Interviewer: An arginine sits on a loop of RusA, a Holliday junction resolvase, beside a patch of strands bearing hydrophobic side chains. That is the site for our 64-residue minibinder.

The target sequence is: MTCLERTEVKLGASSSLAAVINFVVDGQPVAKGRPRFARVGKGVKAYTPAKTATYEQQVSWAAKASMCGASPLAGPVELHVLLYMQIPASYSKVKRARAISGDLRPTSKPDLDNVVKGIKDACNKIVWGDDSQVVRIVASKHYAARPFAAVDVKPVEGSL

The starting binder is: QAERRRRERRRRAFLRFRRRLHRAMRNFFRSNPNGGKIDPKDHPKFPEEVEEIFDEYERALRRR

The predicted pose of the binder on its target:
Amino acid sequence: MTCLERTEVKLGASSSLAAVINFVVDGQPVAKGRPRFARVGKGVKAYTPAKTATYEQQVSWAAKASMCGASPLAGPVELHVLLYMQIPASYSKVKRARAISGDLRPTSKPDLDNVVKGIKDACNKIVWGDDSQVVRIVASKHYAARPFAAVDVKPVEGSL
Amino acid sequence: QAERRRRERRRRAFLRFRRRLHRAMRNFFRSNPNGGKIDPKDHPKFPEEVEEIFDEYERALRRR
């Protein structure tokens, strides 16, 4: 169970079992400022409760679900984002195989940093109180047969 | 009633989906802490696992 796997922060002990928040946003990652009102090319509504949602709204929903009612993280955090972009249908079988293997990486729009900015903005007041708390970002862009974004957030030592 | 039982089954399916996804994420990020150093042989395994988890959930939602 996702909520039970959050690590309790122990006060007065030498061990810091800090909470790690992670979630997946289903569908093609989209940069901030690109209006998308579809379910991001996916027809499954049970994961995203809004009938029509922007990508940022979908990120916020996934983040809120992963928080399980917990208060936003305090102190500095590290944000890790993996983007798995849809493989273009026009790719040859050889090019698709290279995309799946990781030998071919996406180099077209959207730009990685623009997507990360949108994800970071969508997490404000949900995962953390202010995005200035994000002191390290690790991000990468890949292909996958099913597109999604994987987001991982963990506290950084020295503020808990 | 049938409606209540369907809602309960859908809730259980969602909880299993969330648990599997969290576990897959935790395992991946524990093994790949830097994210940018993903072994090419391991690259397709993670997105394939995520796809399978979504497929399982979607199939469960199609049950009555």
């Amino acid at each position: 169970m996702t909520c039970l796997e959050r690590t309790e922060v122990k006060l007065g002990a030498s061990s810091s079992l800090a909470a790690v928040i992670n979630f997946v946003v289903d569908g093609q990652p989209v940069a901030k400022g690109r209006p998308r009102f579809a379910r991001v090319g996916k027809g499954v509504k049970a994961y995203t409760p809004a009938k029509t949602a922007t990508y940022e709204q979908q990120v916020s929903w996934a983040a809120k679900a992963s928080m399980c009612g917990a208060s936003p993280l305090a102190g500095p955090v590290e944000l890790h984002v993996l983007l798995y972009m849809q493989i273009p249908a026009s790719y040859s079988k050889v090019k698709r195989a290279r995309a799946i293997s990781g030998d071919l990486r996406p180099t077209s729009k959207p730009d990685l940093d623009n997507v990360v900015k949108g994800i970071k903005d969508a997490c404000n007041k949900i995962v953390w109180g202010d995005d200035s708390q994000v002191v390290r970002i690790v991000a990468s862009k890949h292909y996958a047969a099913r597109p999604f974004a994987a987001v991982d957030v963990k506290p950084v030592e020295g503020s808990l | 009633q049938a409606e209540r039982r369907r809602r309960e089954r859908r809730r259980r399916a969602f909880l299993r989906f969330r648990r599997r996804l969290h576990r897959a994420m935790r395992n991946f990020f524990r093994s790949n802490p830097n994210g940018g150093k993903i072994d090419p042989k391991d690259h397709p395994k993670f997105p394939e696992e995520v796809e399978e988890i979504f497929d399982e959930y979607e199939r469960a939602l199609r049950r009555r």

How do they meet?

Designer: The binder's two helices cover the target's V24, L82, Y84, F148 and A150, while acidic side chains on the second helix face that arginine, R146. Every structure and binding effect here, however plausible, is only a prediction.

Interviewer: Each mutant alters the best binder design so far. Does E51R+E58R do anything to binding?

Designer: Yes, it is predicted to weaken it greatly. On the second helix, E51 lies against the target's R146 and E58 forms a salt bridge with it. The mutant has no reliable pose, probably because the new positive charges repel R146.

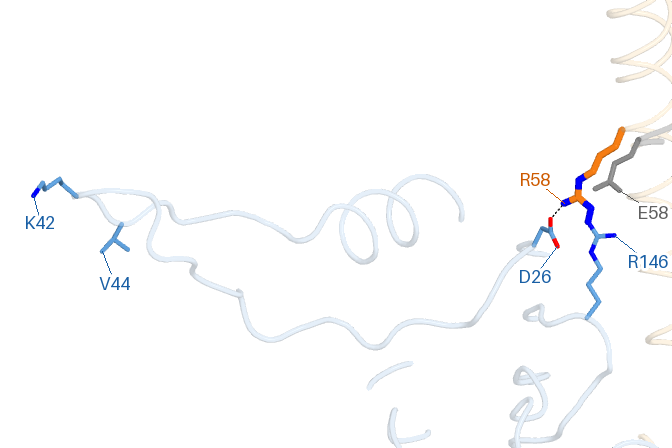
E58R near the target's D26 and R146, with the old side chain gray, the new one orange and target residues blue. These views use one predicted model apiece and draw its polar contacts as dashes; the text follows the consensus of the predictions, so the two can differ.

Interviewer: Would M25E+G35N lose grip on the target?

Designer: Yes, its modelled grip loosens drastically, leaving no dependable placement. M25, on the first helix, covers the target's N22, F23, V24 and A150, whereas the loop's G35 only grazes H80. Burying a charge at 25 is the likelier problem.

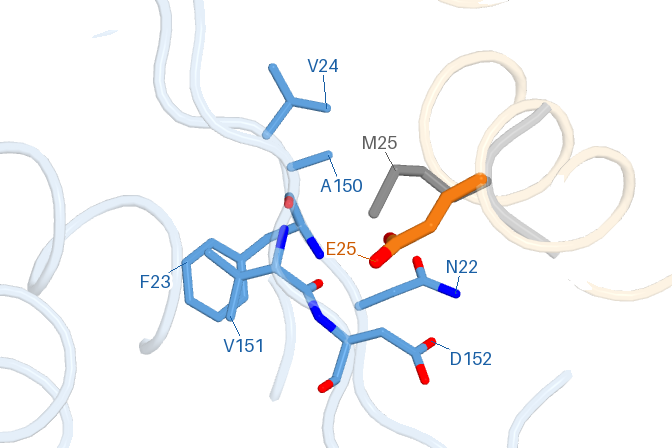
M25E, overlaid on the earlier pose, by the target's F23, V24 and A150.

Interviewer: Is L15S+L21T an improvement?

Designer: Yes, a predicted improvement, and both mutations carry forward. On the first helix, S15 reaches the target's M1 where leucine had no lasting contact, and T21 keeps the contact with V24. The binder's R18 gains a hydrogen bond to the target's N22 backbone and rests on S66. Smaller side chains may let this helix settle differently, though neither can be credited alone.

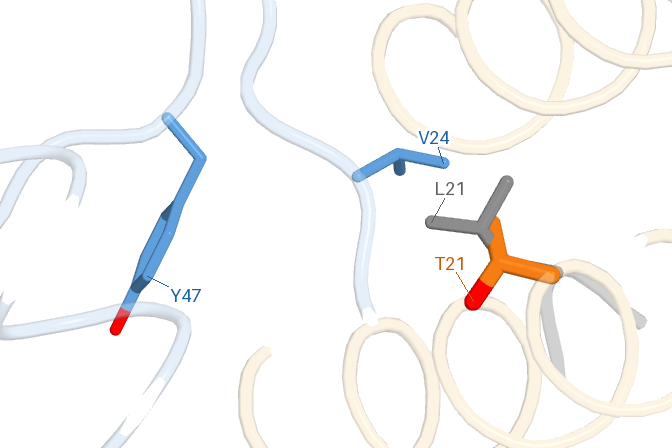
L21T beside the target's V24 and Y47.

Interviewer: What does F46Y+F54D do to binding?

Designer: It weakens it sharply in the prediction. Both rings belong to the second helix: F46 lies on the target's Y84, F148 and A150, and F54 on V24, D26, R146 and F148. No convincing pose remains. Aspartate would remove hydrophobic cover and put a negative charge beside the target's D26.

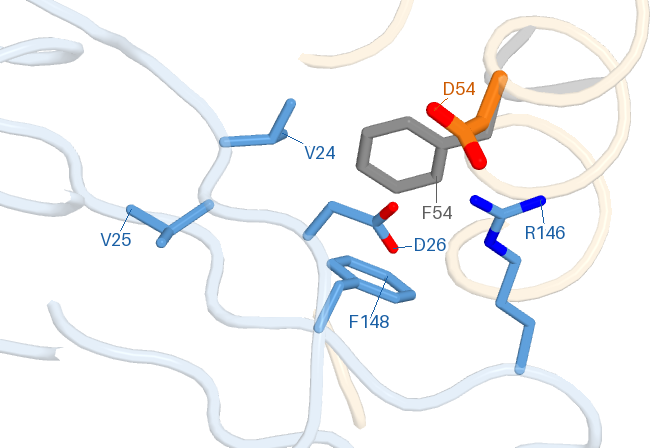
F54D, overlaid on the earlier pose, near the target's V24, D26 and F148.

Interviewer: Would F54W+Y57G loosen the grip?

Designer: Yes, severely, with the model unable to place the binder confidently. Tryptophan may be too bulky for the spot F54 fills. Y57 only brushes the target's Y47, but glycine there could destabilize the second helix.

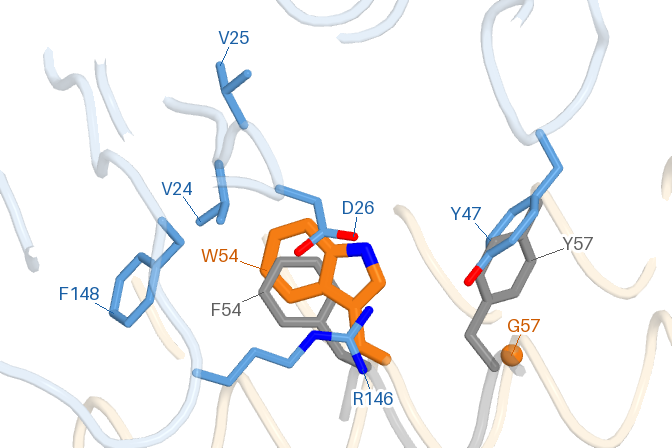
F54W and Y57G with the target's V24, Y47 and F148.

Interviewer: Does R10S+D55E improve on the best design so far?

Designer: No, it's predicted to be on par. Position 10 has no stable contact either way. D55 forms a salt bridge with the target's R146, which the longer glutamate scarcely reaches, so that bridge seems dispensable.

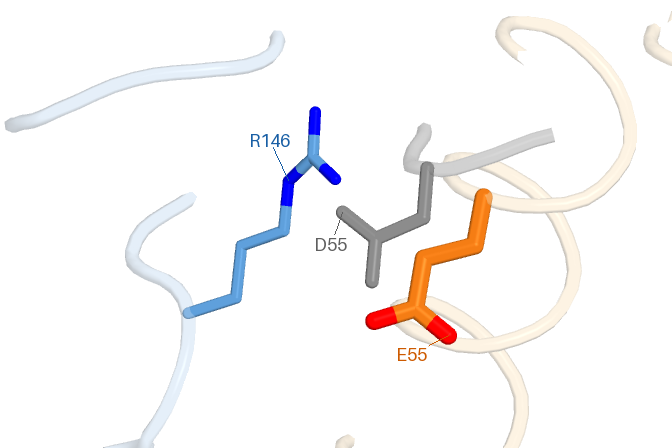
D55E beside the target's R146.

Interviewer: Does R30A+N34G affect binding?

Designer: Not really, it's computed as neutral. Position 30 stays clear of the target. In the loop, N34 skims the target's H80 and R136, and glycine makes a backbone hydrogen bond to R136, with no net benefit.

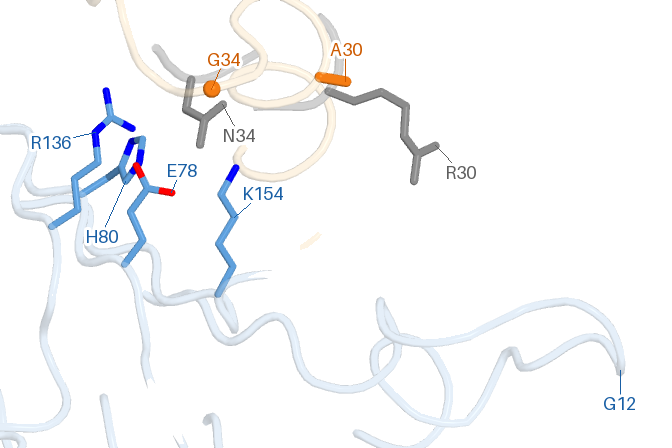
N34G and R30A near the target's H80 and R136.

Interviewer: Would E51I+F54M lose its hold?

Designer: Yes, its predicted hold is far weaker, with no trustworthy pose. Isoleucine removes a polar neighbor of the target's R146, and flexible methionine may fill the space by V24 and F148 poorly. The contacts can't separate those explanations.

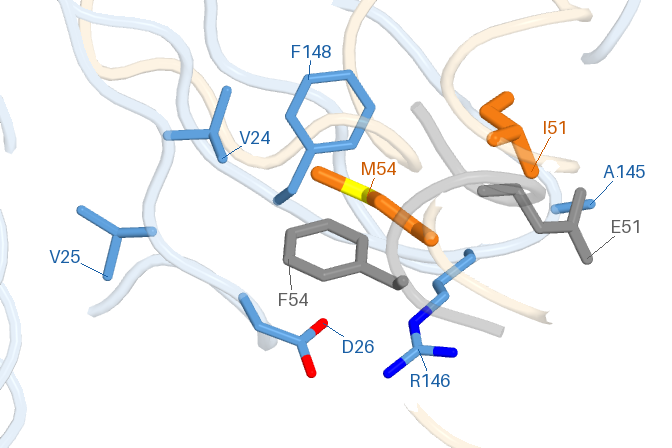
F54M and E51I, overlaid on the earlier pose, by the target's V24, R146 and F148.

Interviewer: Is F14R+F54D any better?

Designer: No, it's a large step backward in the model, which finds no firm placement. F14, on the first helix, rests on the target's Y47, W61 and A65, so two hydrophobic contacts give way to charges. Both F54D mutants fare badly, which casts suspicion on aspartate without isolating it.

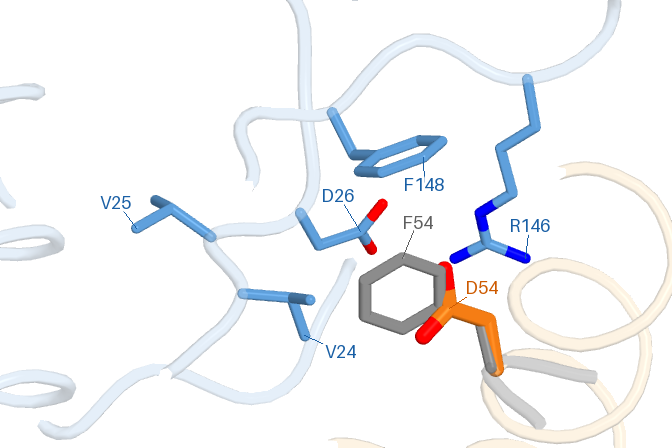
F54D, overlaid on the earlier pose, among the target's V24, D26 and R146.

Interviewer: Does S15P+R26W change binding?

Designer: Yes, predicted binding falls steeply and the pose becomes uncertain. S15 touches the target's M1, and R26 forms a salt bridge with its E8. Tryptophan cannot make that bridge, and proline probably disrupts the first helix.

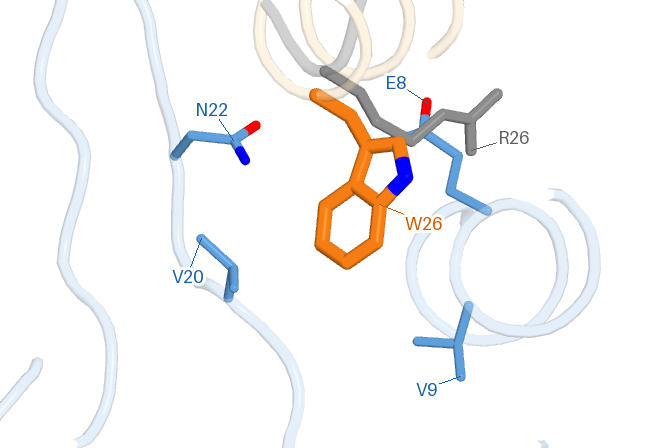
R26W near the target's E8, V20 and N22.

Interviewer: Would R10S+F14Y lose grip?

Designer: No, the expected grip stays about the same. S10 just grazes the target's Y47. Y14 keeps Y47 and A65 while losing W61, so another aromatic ring seems acceptable.

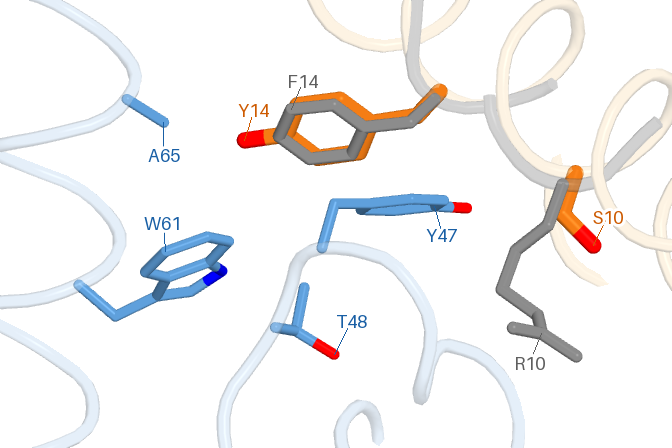
F14Y and R10S by the target's Y47, W61 and A65.

Interviewer: Is M25L+R26A a step up?

Designer: No, the two designs are computed to be level. Leucine still covers the target's N22, V24 and A150, trading V151 and D152 for F23. Alanine gives up the salt bridge to the target's E8, which suggests that bridge is not essential.

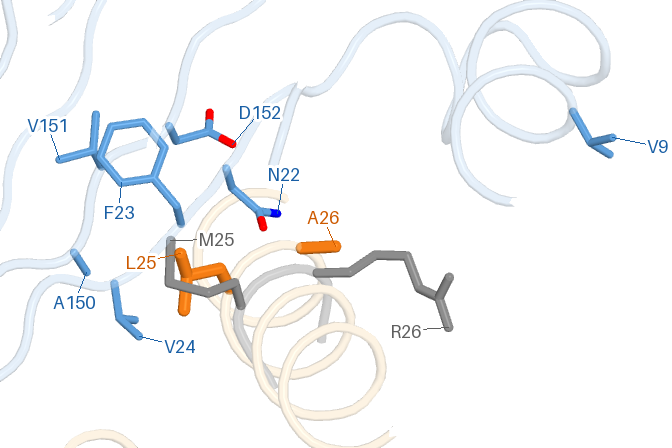
M25L and R26A with the target's N22, V24 and A150.

Interviewer: Does F29R+V50W do anything to binding?

Designer: Yes, it's predicted to weaken it badly, with no credible pose. F29, on the first helix, lies across the target's H80, L82 and D152, and V50, on the second, meets F148. A charge over L82 or excess bulk against F148 could each be responsible.

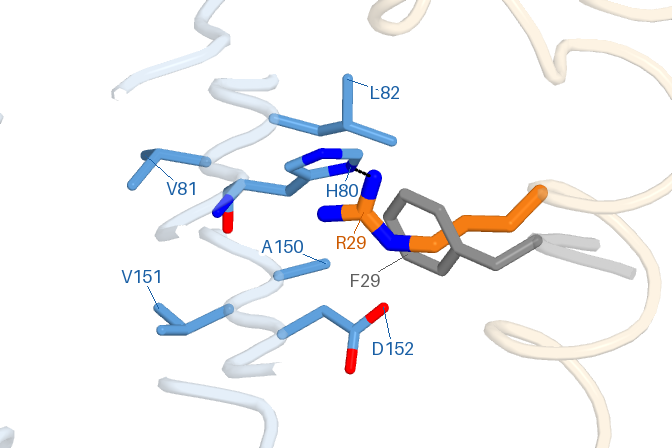
F29R beside the target's H80, L82 and D152.

Interviewer: Would H22R+Y57W hold less tightly?

Designer: No, its modelled hold is much the same. H22 hydrogen-bonds to the target's N22 and E5 backbone, while arginine reaches the C3 backbone instead, perhaps an even trade. W57 merely brushes the target's W61.

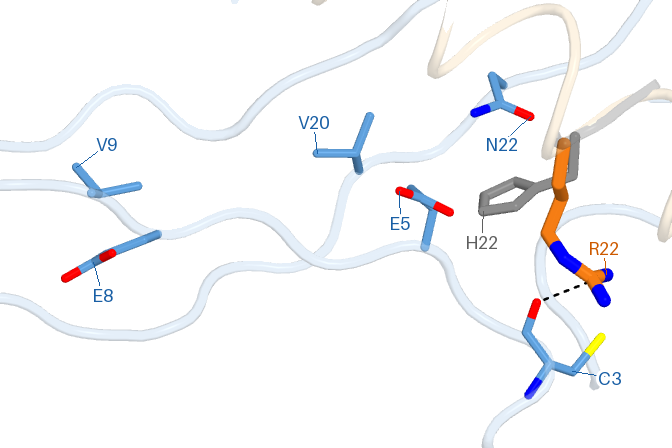
H22R near the target's C3, E5 and N22.

Interviewer: Does R11M+P44A beat the best design so far?

Designer: Yes, it's a predicted improvement, and both mutations stay. Position 11 loses its contact with the target's M1, and A44 skims I100, where proline had no steady partner. The binder's H43 now meets the target's S101 and G102, and M25 regains F23. Removing proline may let the start of the second helix shift, but these contacts don't settle the cause.

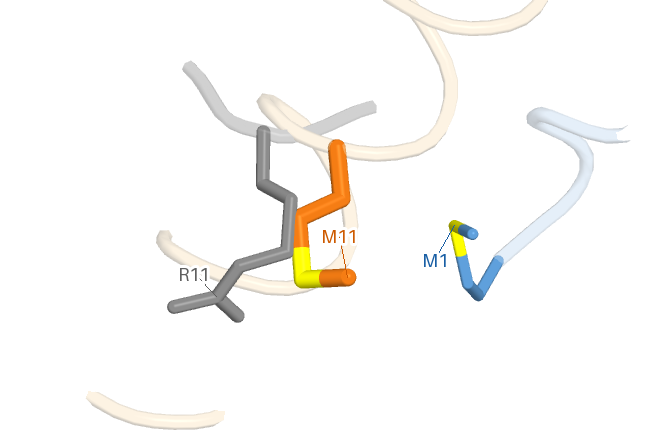
R11M beside the target's M1.

Interviewer: What does M25A+V50I do to binding?

Designer: It weakens it, according to the prediction. Alanine keeps only the target's N22, losing methionine's reach over F23, V24 and A150 through D152. I50 adds V24 to its F148 contact, so the gap left at 25 is the likelier cause.

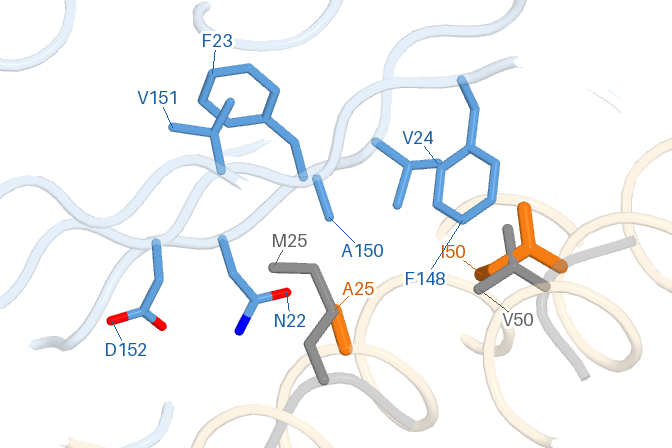
M25A and V50I with the target's V24, F148 and A150.

Interviewer: Would E51N+F54L lose grip?

Designer: No, its predicted grip tightens, and it becomes the best design so far. N51 still lies against the target's R146 and adds a hydrogen bond to its backbone. L54 keeps all of phenylalanine's partners, and V50 gains the target's V24. The binder's E58 also no longer crowds the like-charged D26. A compact, branched side chain may seat the helix better, though the credit belongs to the pair.

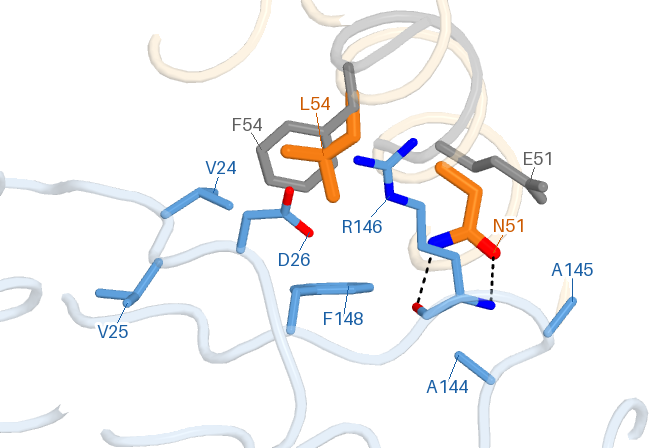
F54L and E51N by the target's V24, D26, R146 and F148.

Interviewer: Is F29N+E58K an improvement?

Designer: No, it's a predicted step backward. N29 hydrogen-bonds to the target's D152 but leaves H80 and L82. K58 forms its salt bridge with D26 instead of R146, and the binder's L54 loses R146 and F148. The new polar bonds apparently don't repay the lost packing.

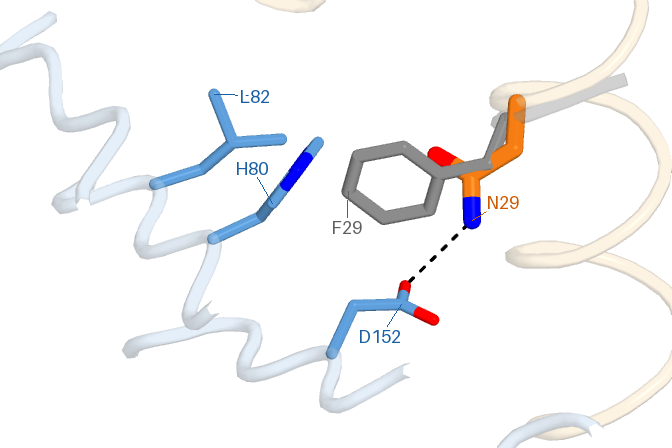
F29N near the target's H80, L82 and D152.

Interviewer: Does F17Y+V50I affect binding?

Designer: Not really, it's modelled as neutral. On the first helix, either ring at 17 only grazes the target's V24. I50 meets V24 and F148 just as valine does, which supports blaming M25A for the earlier loss.

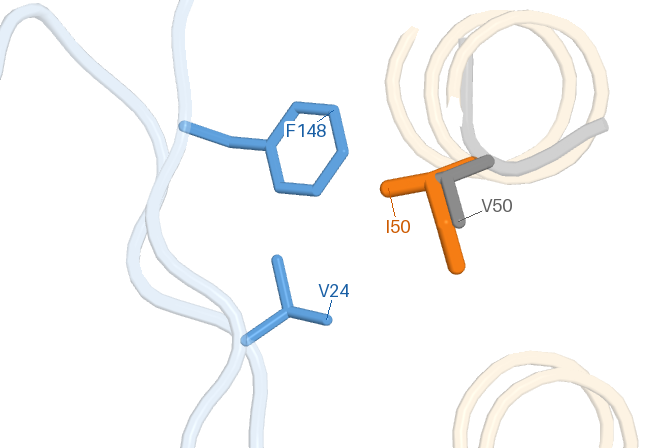
V50I against the target's V24 and F148.

Interviewer: Which design comes out best overall?

Designer: The one carrying R11M+L15S+L21T+P44A+E51N+F54L. It is predicted to bind far better than the start, with a confidently modelled interface.

Its sequence is: QAERRRRERRMRAFSRFRRRTHRAMRNFFRSNPNGGKIDPKDHAKFPEEVNEILDEYERALRRR

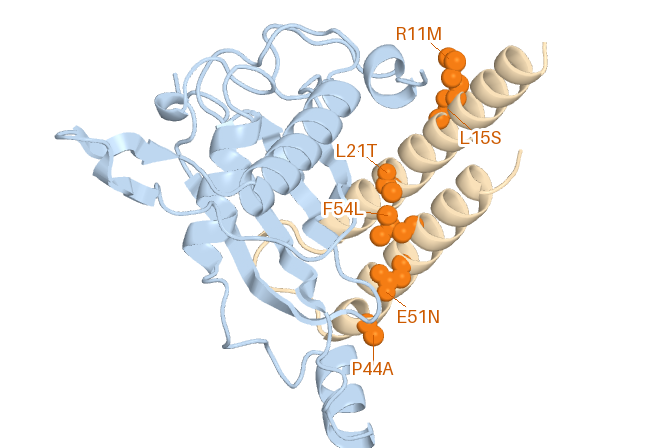
The final complex, with the target pale blue, the binder pale orange and side chains that differ from the start as orange spheres.

Interviewer: So what does this target want from a binder?

Designer: The predictions favor hydrophobic cover of the right size over its strands. That means methionine or leucine at binder position 25, phenylalanine at 29 and 46 around the target's L82 and Y84, and valine or isoleucine at 50 with leucine at 54 over V24 and F148. An aromatic ring at 14 suits the target's helix around A65.

At the edges, they favor the binder's R18 and H22 hydrogen-bonding to the target's N22, and asparagine at 51 with acids at 55 and 58 around R146.

Since the mutations come in pairs, individual blame is an inference. Still, the predictions argue against charges in the hydrophobic patch, alanine at 25, tryptophan at 50 or 54, proline or glycine in mid-helix, and positive side chains facing R146.